The target is a reductase from Lentilactobacillus, possibly a single domain of it. Its site combines a helix and loop near the N-terminus with strand, loop and helix residues further along the chain.

Target sequence: MLYQYRKDYEKITMGLFSLVSELQNMDLVAQEMSWYAAKDDRLIYLWRDPSNNWSGLVGIELQGNQLLVHQLVLTPQSVSQGNYNRIFDDLQDLYPKYQIVVGFENRAAWEKWENAINHA

The binder is a 121-residue nanobody (VHH), starting from this sequence: EVQLVESGGGLVKPGGSLRLSCAASGFTGSFEIMAWFRQAPGKEREFVSAIAVFGFTFYVDSVKGRFTISRDNAKNSLYLQMNSLRAEDTAVYYCAANAKGASKEGEFDYWGQGTLVTVSS

Here is the predicted structure of the unmutated complex.
């Protein structure tokens, strides 16, 4: 389940961003979080797995009819295609009229998800 | 070539403690993520704990409060303090490291050969 970022989630959000190689220090993490805060169409979501653990982070930008996925991070203990599928399902449920678009690093996970839902 | 070498495994009674170490050689930078995995006989290898370069830590639920991961960035060394050990903690423990952040598949670039931890009464 997706939970929109709030200030009281700052510590766990920074911990999840620390898993991203481009964010190699806390100043870069803070700059990334400020980038999302600069515009209303840039959103950070925290993700809880089915066991109710904080297990992921999703950074998105809404642009036209597209939902651009800039960040898709799972904790090391939670990495699975099943959890990527749950995140994509939750994103599509939250934004039913948007087309999800991912970068190269997330393409394999997105393609597996899209193939799994192709009967819809 | 990059090598990870674990040490500190052994035989211990339930409720006891062990401290695992992992020394890295052949890598001149800092690993962005270092982790411990374990594999019990007849089971798949499972995640135990990880630490990012900033000191953020991650634990599988079964070890929270009992195990403490730490690292020495200057030595590229990784540690696991294992307290209140239980029979189900019996496994070969592996050190793993990524030069870059987390993989989408959960895979690590470098692996050690493992150190055996046996917890028996």
């Amino acid at each position: 389940m997706l939970y929109q970022y709030r200030k009281d989630y700052e510590k766990i959000t920074m911990g999840l961003f620390s898993l991203v190689s481009e964010l190699q220090n806390m100043d870069l993490v803070a700059q990334e979080m400020s980038w999302y805060a600069a515009k209303d169409d840039r959103l950070i979501y925290l993700w809880r797995d089915p066991s109710n653990n904080w297990s992921g982070l999703v950074g998105i930008e809404l642009q036209g009819n597209q939902l651009l996925v800039h960040q898709l991070v799972l904790t090391p203990q939670s990495v699975s295609q099943g959890n990527y599928n749950r995140i994509f399902d939750d994103l599509q449920d939250l934004y039913p009229k948007y087309q999800i678009v991912v970068g190269f690093e997330n393409r394999a996970a997105w393609e597996k998800w899209e193939n799994a839902i192709n009967h819809a | 070539e990059v090598q990870l070498v674990e040490s500190g495994g052994g035989l211990v009674k339930p409720g006891g403690s062990l401290r695992l170490s992992c020394a890295a050689s052949g890598f001149t930078g800092s690993f962005e993520i270092m982790a411990w995995f374990r594999q019990a006989p007849g089971k798949e290898r499972e995640f135990v704990s990880a630490i990012a370069v900033f000191g953020f830590t991650f634990y599988v639920d079964s070890v929270k409060g009992r195990f403490t991961i730490s690292r020495d960035n200057a030595k590229n060394s990784l540690y696991l303090q294992m307290n209140s050990l239980r029979a189900e903690d019996t496994a070969v423990y592996y050190c793993a490291a990524n030069a870059k952040g987390a993989s989408k598949e959960g895979e690590f670039d470098y692996w050690g050969q493992g150190t055996l931890v046996t917890v028996s009464s």

All structures and binding outcomes here are computed predictions, not measurements. Numbering is sequential along each chain and follows no antibody scheme. Each swap is made in the binder and compared with the current lead, the best design so far.

## Trial 1: p.Lys104Arg

Binder Lys104, in CDR3, hydrogen-bonds to the target's Leu72 backbone and Asn106 and rests against target Tyr84 and Glu105. Its own backbone also bonds to Tyr84. Predicted affinity for the p.Lys104Arg variant goes down. No reliable binding pose emerges. Arginine keeps the charge, so its broader tip may be what fits poorly.

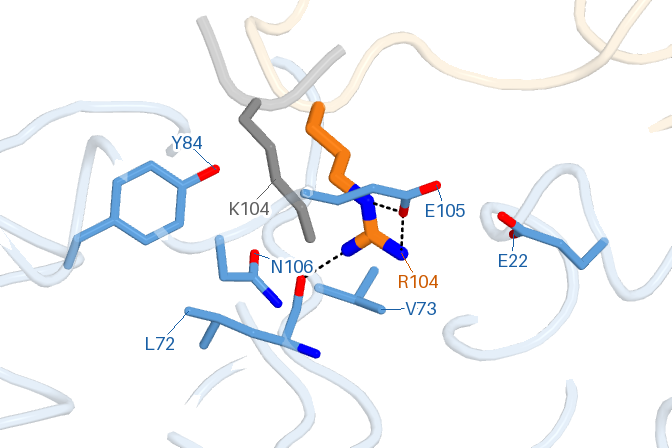
The p.Lys104Arg swap, with the old side chain in gray, the new one in orange and target residues including Leu72, Tyr84, Glu105 and Asn106 in blue. These views use one predicted model apiece and draw its polar contacts as dashes; the description keeps to bonds found in a majority of the models.

## Trial 2: p.Glu105Leu

The binder's own Glu105, in CDR3, only grazes target Val79. In the model, p.Glu105Leu greatly weakens binding to the target. The nanobody cannot be placed with confidence, so contacts offer no explanation, though this peripheral position may prefer a polar side chain.

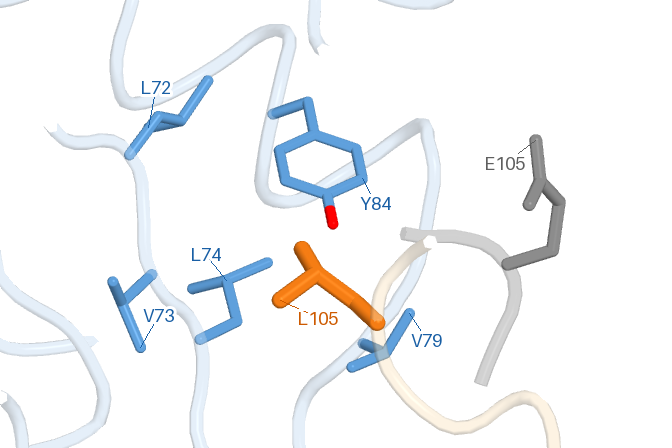
The p.Glu105Leu variant laid onto the earlier pose, near target Leu74, Val79 and Tyr84.

## Trial 3: p.Ser103Asn

Binder Ser103, in CDR3, makes no consistent contact with the target. Computed affinity following p.Ser103Asn turns out about unchanged. Asparagine brushes target Val79, while the backbone of binder Tyr59 loses its hydrogen bond to target Gln77. The starting design remains the current lead.

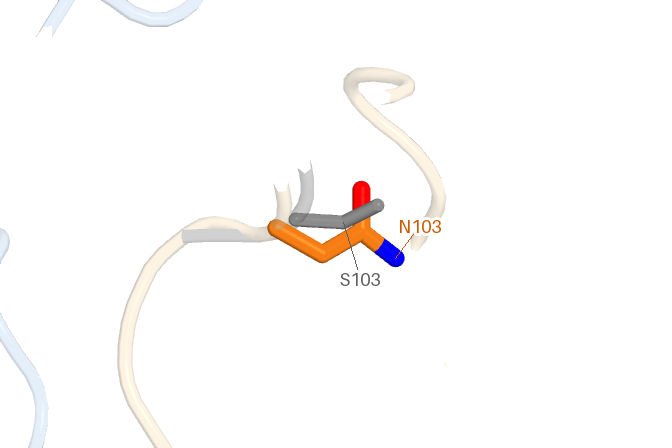
The p.Ser103Asn swap, with no target residue close enough to draw.

## Trial 4: p.Phe56Asp

Binder Phe56, in CDR2, lies against target Met14, Gly15, Ser18 and Met26. Variant p.Phe56Asp is predicted to be strongly affinity-lowering. It yields no dependable pose. A short, charged side chain is probably a poor substitute for a ring covering methionines and the flat helix surface at a glycine.

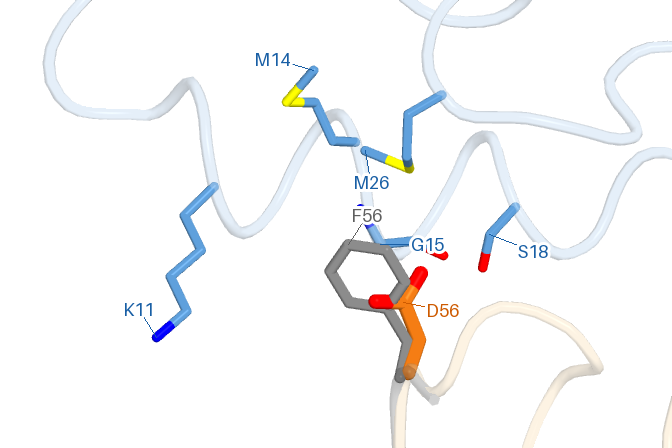
The p.Phe56Asp variant overlaid on the earlier pose, with target Met14, Gly15, Ser18 and Met26.

## Trial 5: p.Ala102Leu

Binder Ala102, in CDR3, shares a backbone-to-backbone hydrogen bond with target Leu19. The p.Ala102Leu swap greatly strengthens predicted binding and is carried forward. Leucine keeps that bond and reaches target Pro76. The backbone of binder Gly101 gains a hydrogen bond to target Ser21, although binder Ile33 loses touch with Leu19. The larger nonpolar side chain likely fills space beside the proline and steadies the loop.

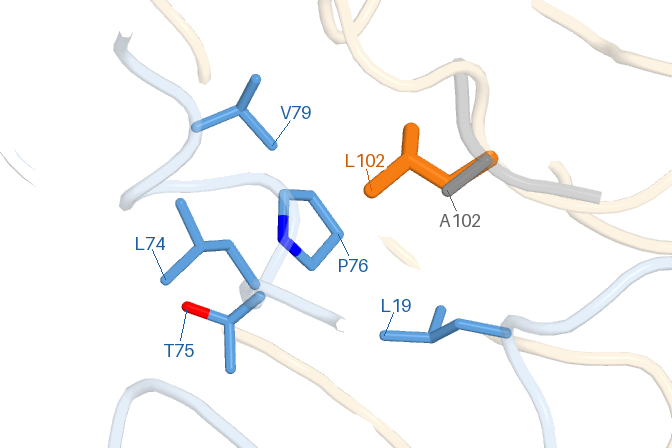
The p.Ala102Leu swap among target Leu19, Leu74, Pro76 and Val79.

## Trial 6: p.Lys104Ser

In the current lead, Lys104 still engages target Leu72, Tyr84, Glu105 and Asn106. Modelled affinity following p.Lys104Ser turns out much lower. Only the bond from its backbone to Tyr84 survives. Serine can hydrogen-bond, but it appears too short to reach lysine's partners.

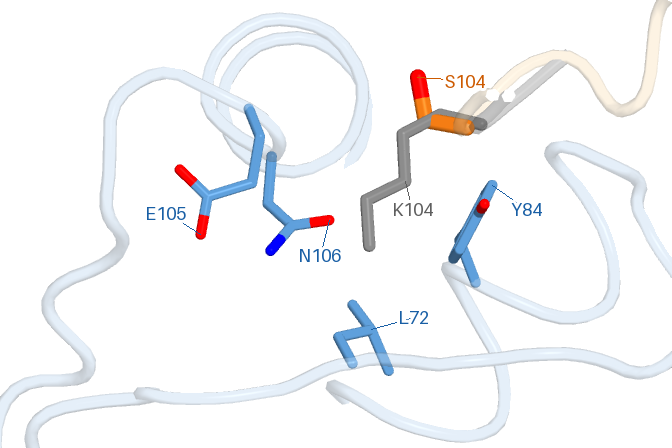
The p.Lys104Ser swap beside target Leu72, Tyr84, Glu105 and Asn106.

## Trial 7: p.Lys104Ala

The same binder lysine, which bridges target Leu72 and Asn106, is trimmed to a methyl group. Variant p.Lys104Ala is computed to be affinity-lowering. Again only the backbone bond to target Tyr84 remains. Together with arginine and serine, this suggests a need for lysine's long, slim shape and terminal amine. The contacts do not explain why alanine costs less than serine.

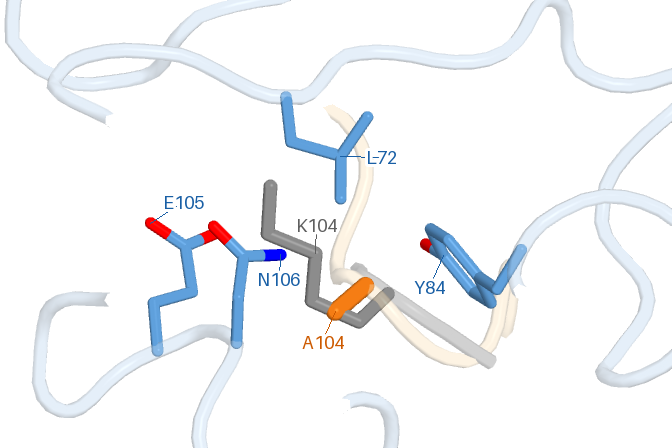
The p.Lys104Ala swap with target Leu72, Tyr84, Glu105 and Asn106.

## Trial 8: p.Glu105Asn

Binder Glu105, in glancing contact with target Val79, becomes a shorter, neutral amide. Predicted affinity for the p.Glu105Asn variant goes up, making it the current lead. Asparagine also just skims Val79. Elsewhere, binder Ala52 settles against target Ser18 and binder Leu102 against target Leu19, while binder Lys104 stops packing against target Tyr84. Given leucine's result, the benefit may come from shedding the charge while staying polar.

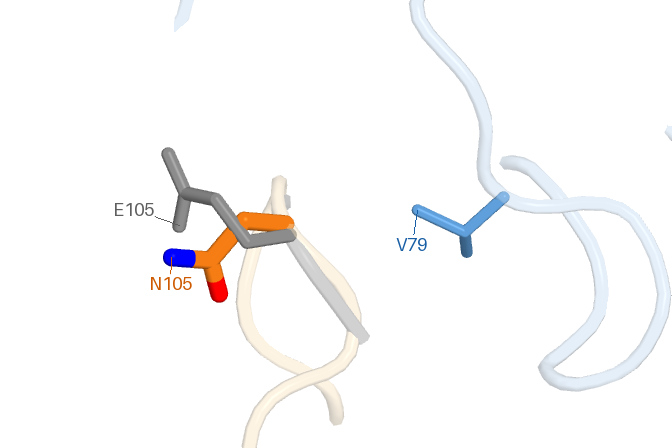
The p.Glu105Asn swap next to target Val79.

## Trial 9: p.Val53Glu

Binder Val53, in CDR2, has no lasting contact with the target. The p.Val53Glu swap weakens modelled binding. Glutamate reaches target Gln24, but binder Gly101 loses its bond to target Ser21. The added contact may not repay the cost of bringing a charge to the interface.

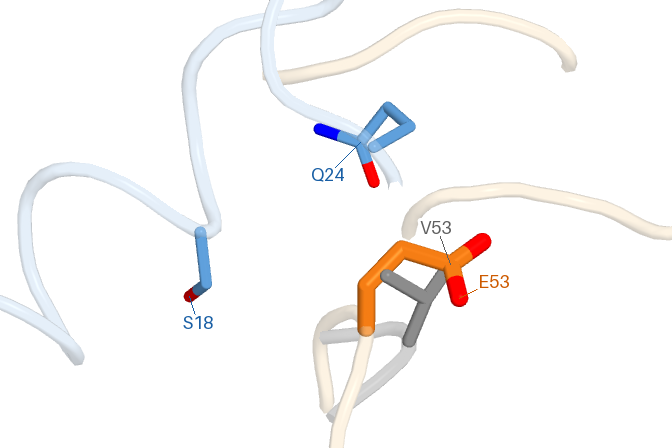
The p.Val53Glu swap near target Ser18 and Gln24.

## Trial 10: p.Glu32Phe

In the current lead, Glu32 of CDR1 leans on target Gln24 and hydrogen-bonds to it. Expected affinity following p.Glu32Phe turns out far lower. The ring contacts target Ser18 and Gln24 without a hydrogen bond, and binder Ala52 and Gly101 lose their links to target Ser18 and Ser21, respectively. A bulky, wholly nonpolar side chain seems ill suited to this polar patch.

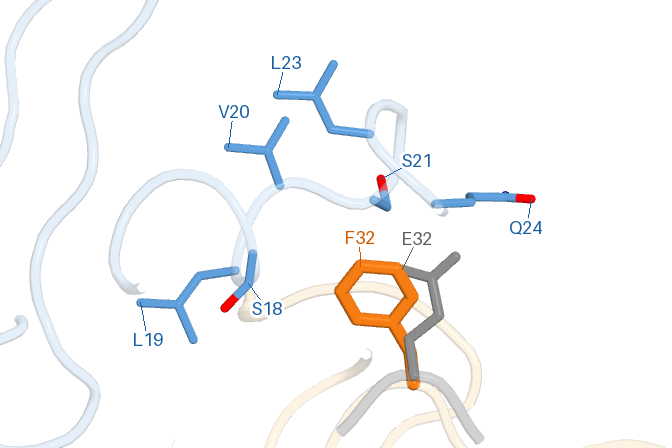
The p.Glu32Phe swap beside target Ser18, Ser21 and Gln24.

## Trial 11: p.Glu32Asp

Binder Glu32, bonded to target Gln24, is shortened while keeping its charge. Variant p.Glu32Asp is predicted to be roughly affinity-preserving and is not carried forward. Aspartate still touches Gln24 but drops the hydrogen bond. Binder Ala52, Gly101 and Lys104 also lose their respective contacts with target Ser18, Ser21 and Glu105. These interactions seem dispensable here, so similar losses probably do not explain the phenylalanine result on their own.

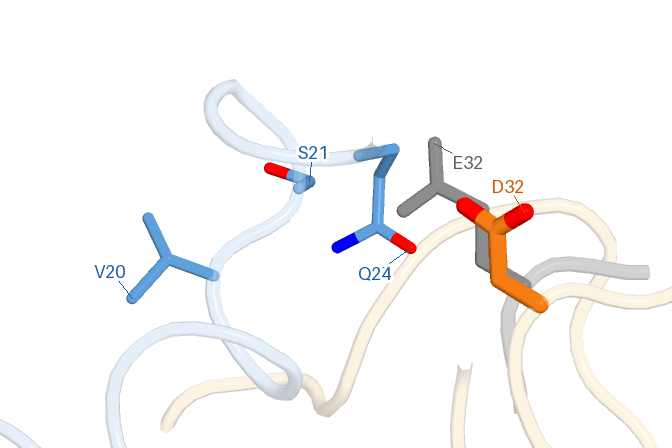
The p.Glu32Asp swap with target Val20, Ser21 and Gln24.

## Trial 12: p.Phe58Tyr

Binder Phe58, in CDR2, nestles against target Leu19, Thr75 and Pro76. Predicted affinity for the p.Phe58Tyr variant goes down. Tyrosine keeps those contacts and hydrogen-bonds to the target's Gly15 backbone, and binder Ala50 meets Pro76. However, binder Glu32 and Tyr59 lose their bonds to target Gln24 and Gln77, and binder Ala52 leaves target Ser18. Making room for the hydroxyl may shift the surrounding interface.

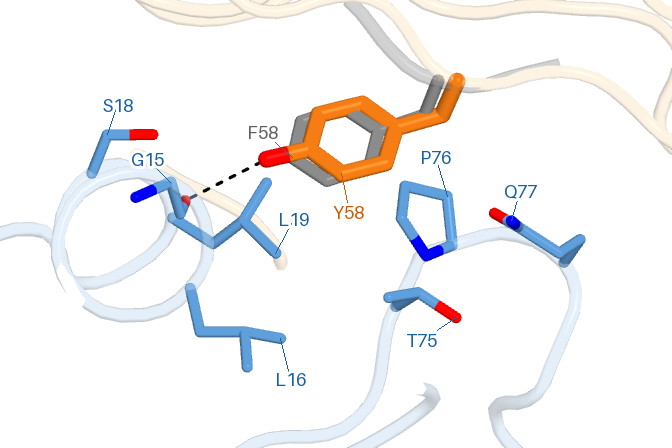
The p.Phe58Tyr swap among target Gly15, Leu19, Thr75 and Pro76.

## Trial 13: p.Phe56Leu

Binder Phe56 now covers target Met14, Gly15 and Ser18. The p.Phe56Leu swap sharply weakens predicted binding. The model finds no convincing placement for the nanobody. Hydrophobicity alone appears insufficient, perhaps because a branched side chain cannot lie along the helix as a flat ring does.

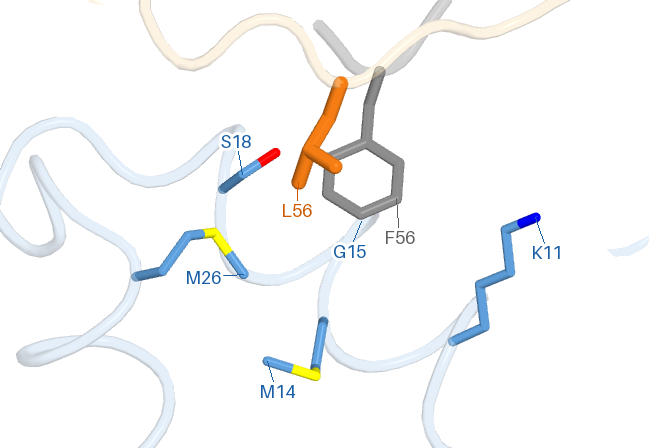
The p.Phe56Leu variant superposed on the earlier pose, beside target Met14, Gly15 and Ser18.

## Trial 14: p.Phe54His

Binder Phe54, in CDR2, sits among target Ser18, Gln24, Asn25, Met26 and Val29. Computed affinity following p.Phe54His turns out much lower. Histidine retains only Asn25 and Met26. Binder Phe56 picks up Met26, but binder Glu32 loses its bond to Gln24, and packing by binder Ala52 and Leu102 on target Ser18 and Leu19 disappears. The smaller, more polar ring probably fills this hollow poorly.

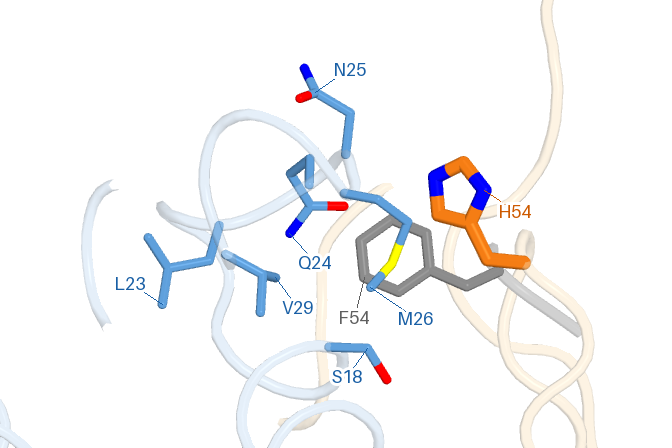
The p.Phe54His swap among target Ser18, Gln24, Asn25, Met26 and Val29.

## Trial 15: p.Phe54Asn

The same binder ring, whose neighbors include target Ser18, Met26 and Val29, gives way to a small amide. Variant p.Phe54Asn is modelled as strongly affinity-lowering. Asparagine hydrogen-bonds to Ser18 and packs only against Met26. Binder Val53 and Phe56 gain contacts with target Gln24 and Met26, while binder Tyr59 and Asp61 lose bonds to target Gln77 and Asn53. A polar bond apparently cannot replace broad nonpolar packing here.

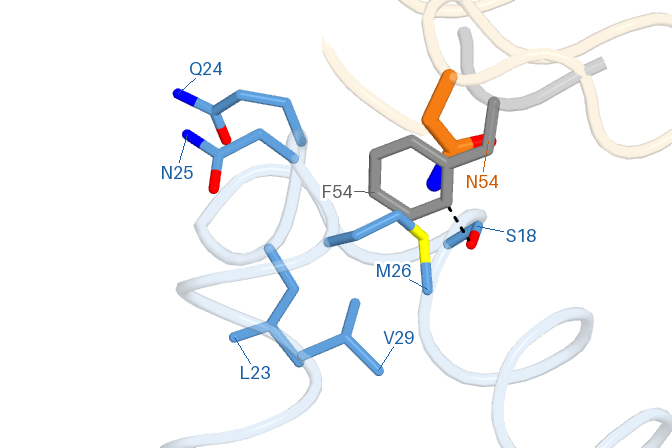
The p.Phe54Asn swap with target Ser18, Asn25, Met26 and Val29.

## Trial 16: p.Phe56Ser

Serine replaces the binder ring that lies over target Met14, Gly15 and Ser18. Predicted affinity for the p.Phe56Ser variant falls steeply. As with aspartate and leucine, the pose is uncertain, which is consistent with this surface needing a large, flat side chain.

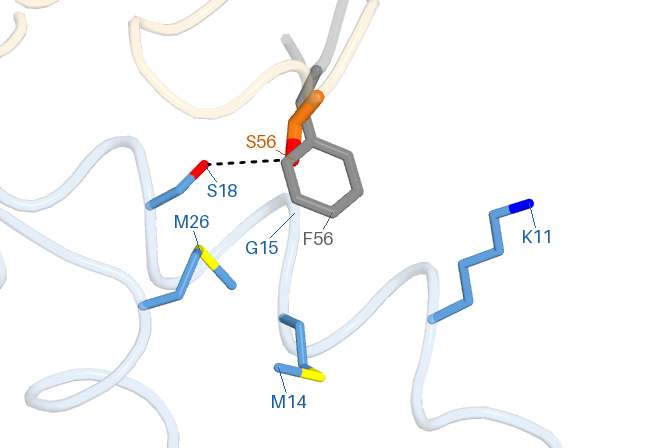
The p.Phe56Ser variant laid onto the earlier pose, near target Met14, Gly15 and Ser18.

## Trial 17: p.Glu32His

Binder Glu32, still touching and bonded to target Gln24, is exchanged for a polar ring. The p.Glu32His swap strengthens predicted binding and is kept. Histidine leaves Gln24, hydrogen-bonds to the target's Ser18 backbone and rests against target Ser21. It plausibly combines ring packing with a bond to the backbone, a pairing that neither phenylalanine nor the acids provide.

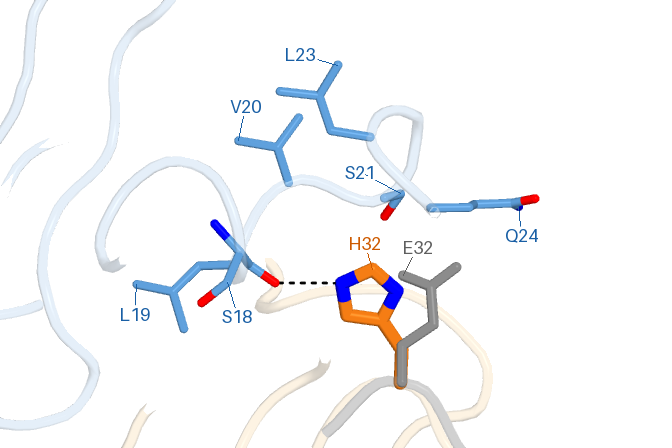
The p.Glu32His swap beside target Ser18, Ser21 and Gln24.

## The final design and what the target favors

The best design overall carries p.Glu32His + p.Ala102Leu + p.Glu105Asn. Its interface is confidently modelled, and its predicted binding is far better than that of the starting design.

Final sequence: EVQLVESGGGLVKPGGSLRLSCAASGFTGSFHIMAWFRQAPGKEREFVSAIAVFGFTFYVDSVKGRFTISRDNAKNSLYLQMNSLRAEDTAVYYCAANAKGLSKNGEFDYWGQGTLVTVSS

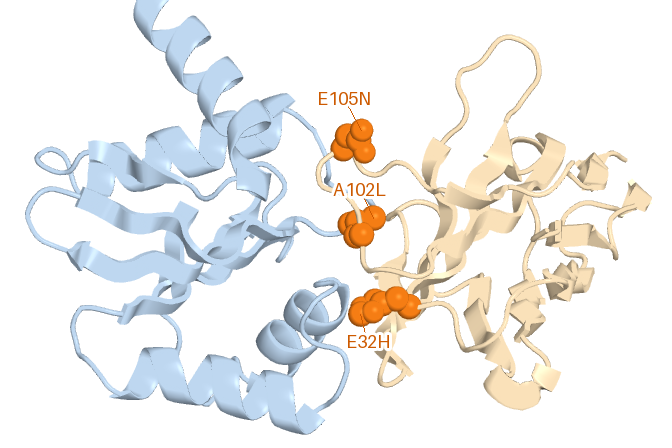
The whole final complex, with the target in pale blue, the binder in pale orange and the side chains of p.Glu32His + p.Ala102Leu + p.Glu105Asn as orange spheres.

The predictions favor a CDR2 face built on phenylalanines: Phe54 by target Met26 and Val29, Phe56 over target Met14 and Gly15, and Phe58 against target Leu19 and Pro76. In CDR3 they favor a nonpolar Leu102 on that same Leu19 and Pro76 surface, Lys104 reaching target Leu72 and Asn106, and a neutral, polar residue such as asparagine at binder position 105. In CDR1, histidine does best of the residues tried at position 32. Binder Phe47, Tyr59 and Asp61 add contacts around target Pro76, Gln77 and Asn53, but no swap tests them.

The predictions disfavor smaller or more polar residues at binder positions 54 and 56, an added hydroxyl at 58, and every tested replacement of Lys104. They also argue against glutamate at 53, phenylalanine at 32 and leucine at 105. An extra hydrogen bond is not enough to improve predicted binding when the surrounding fit suffers.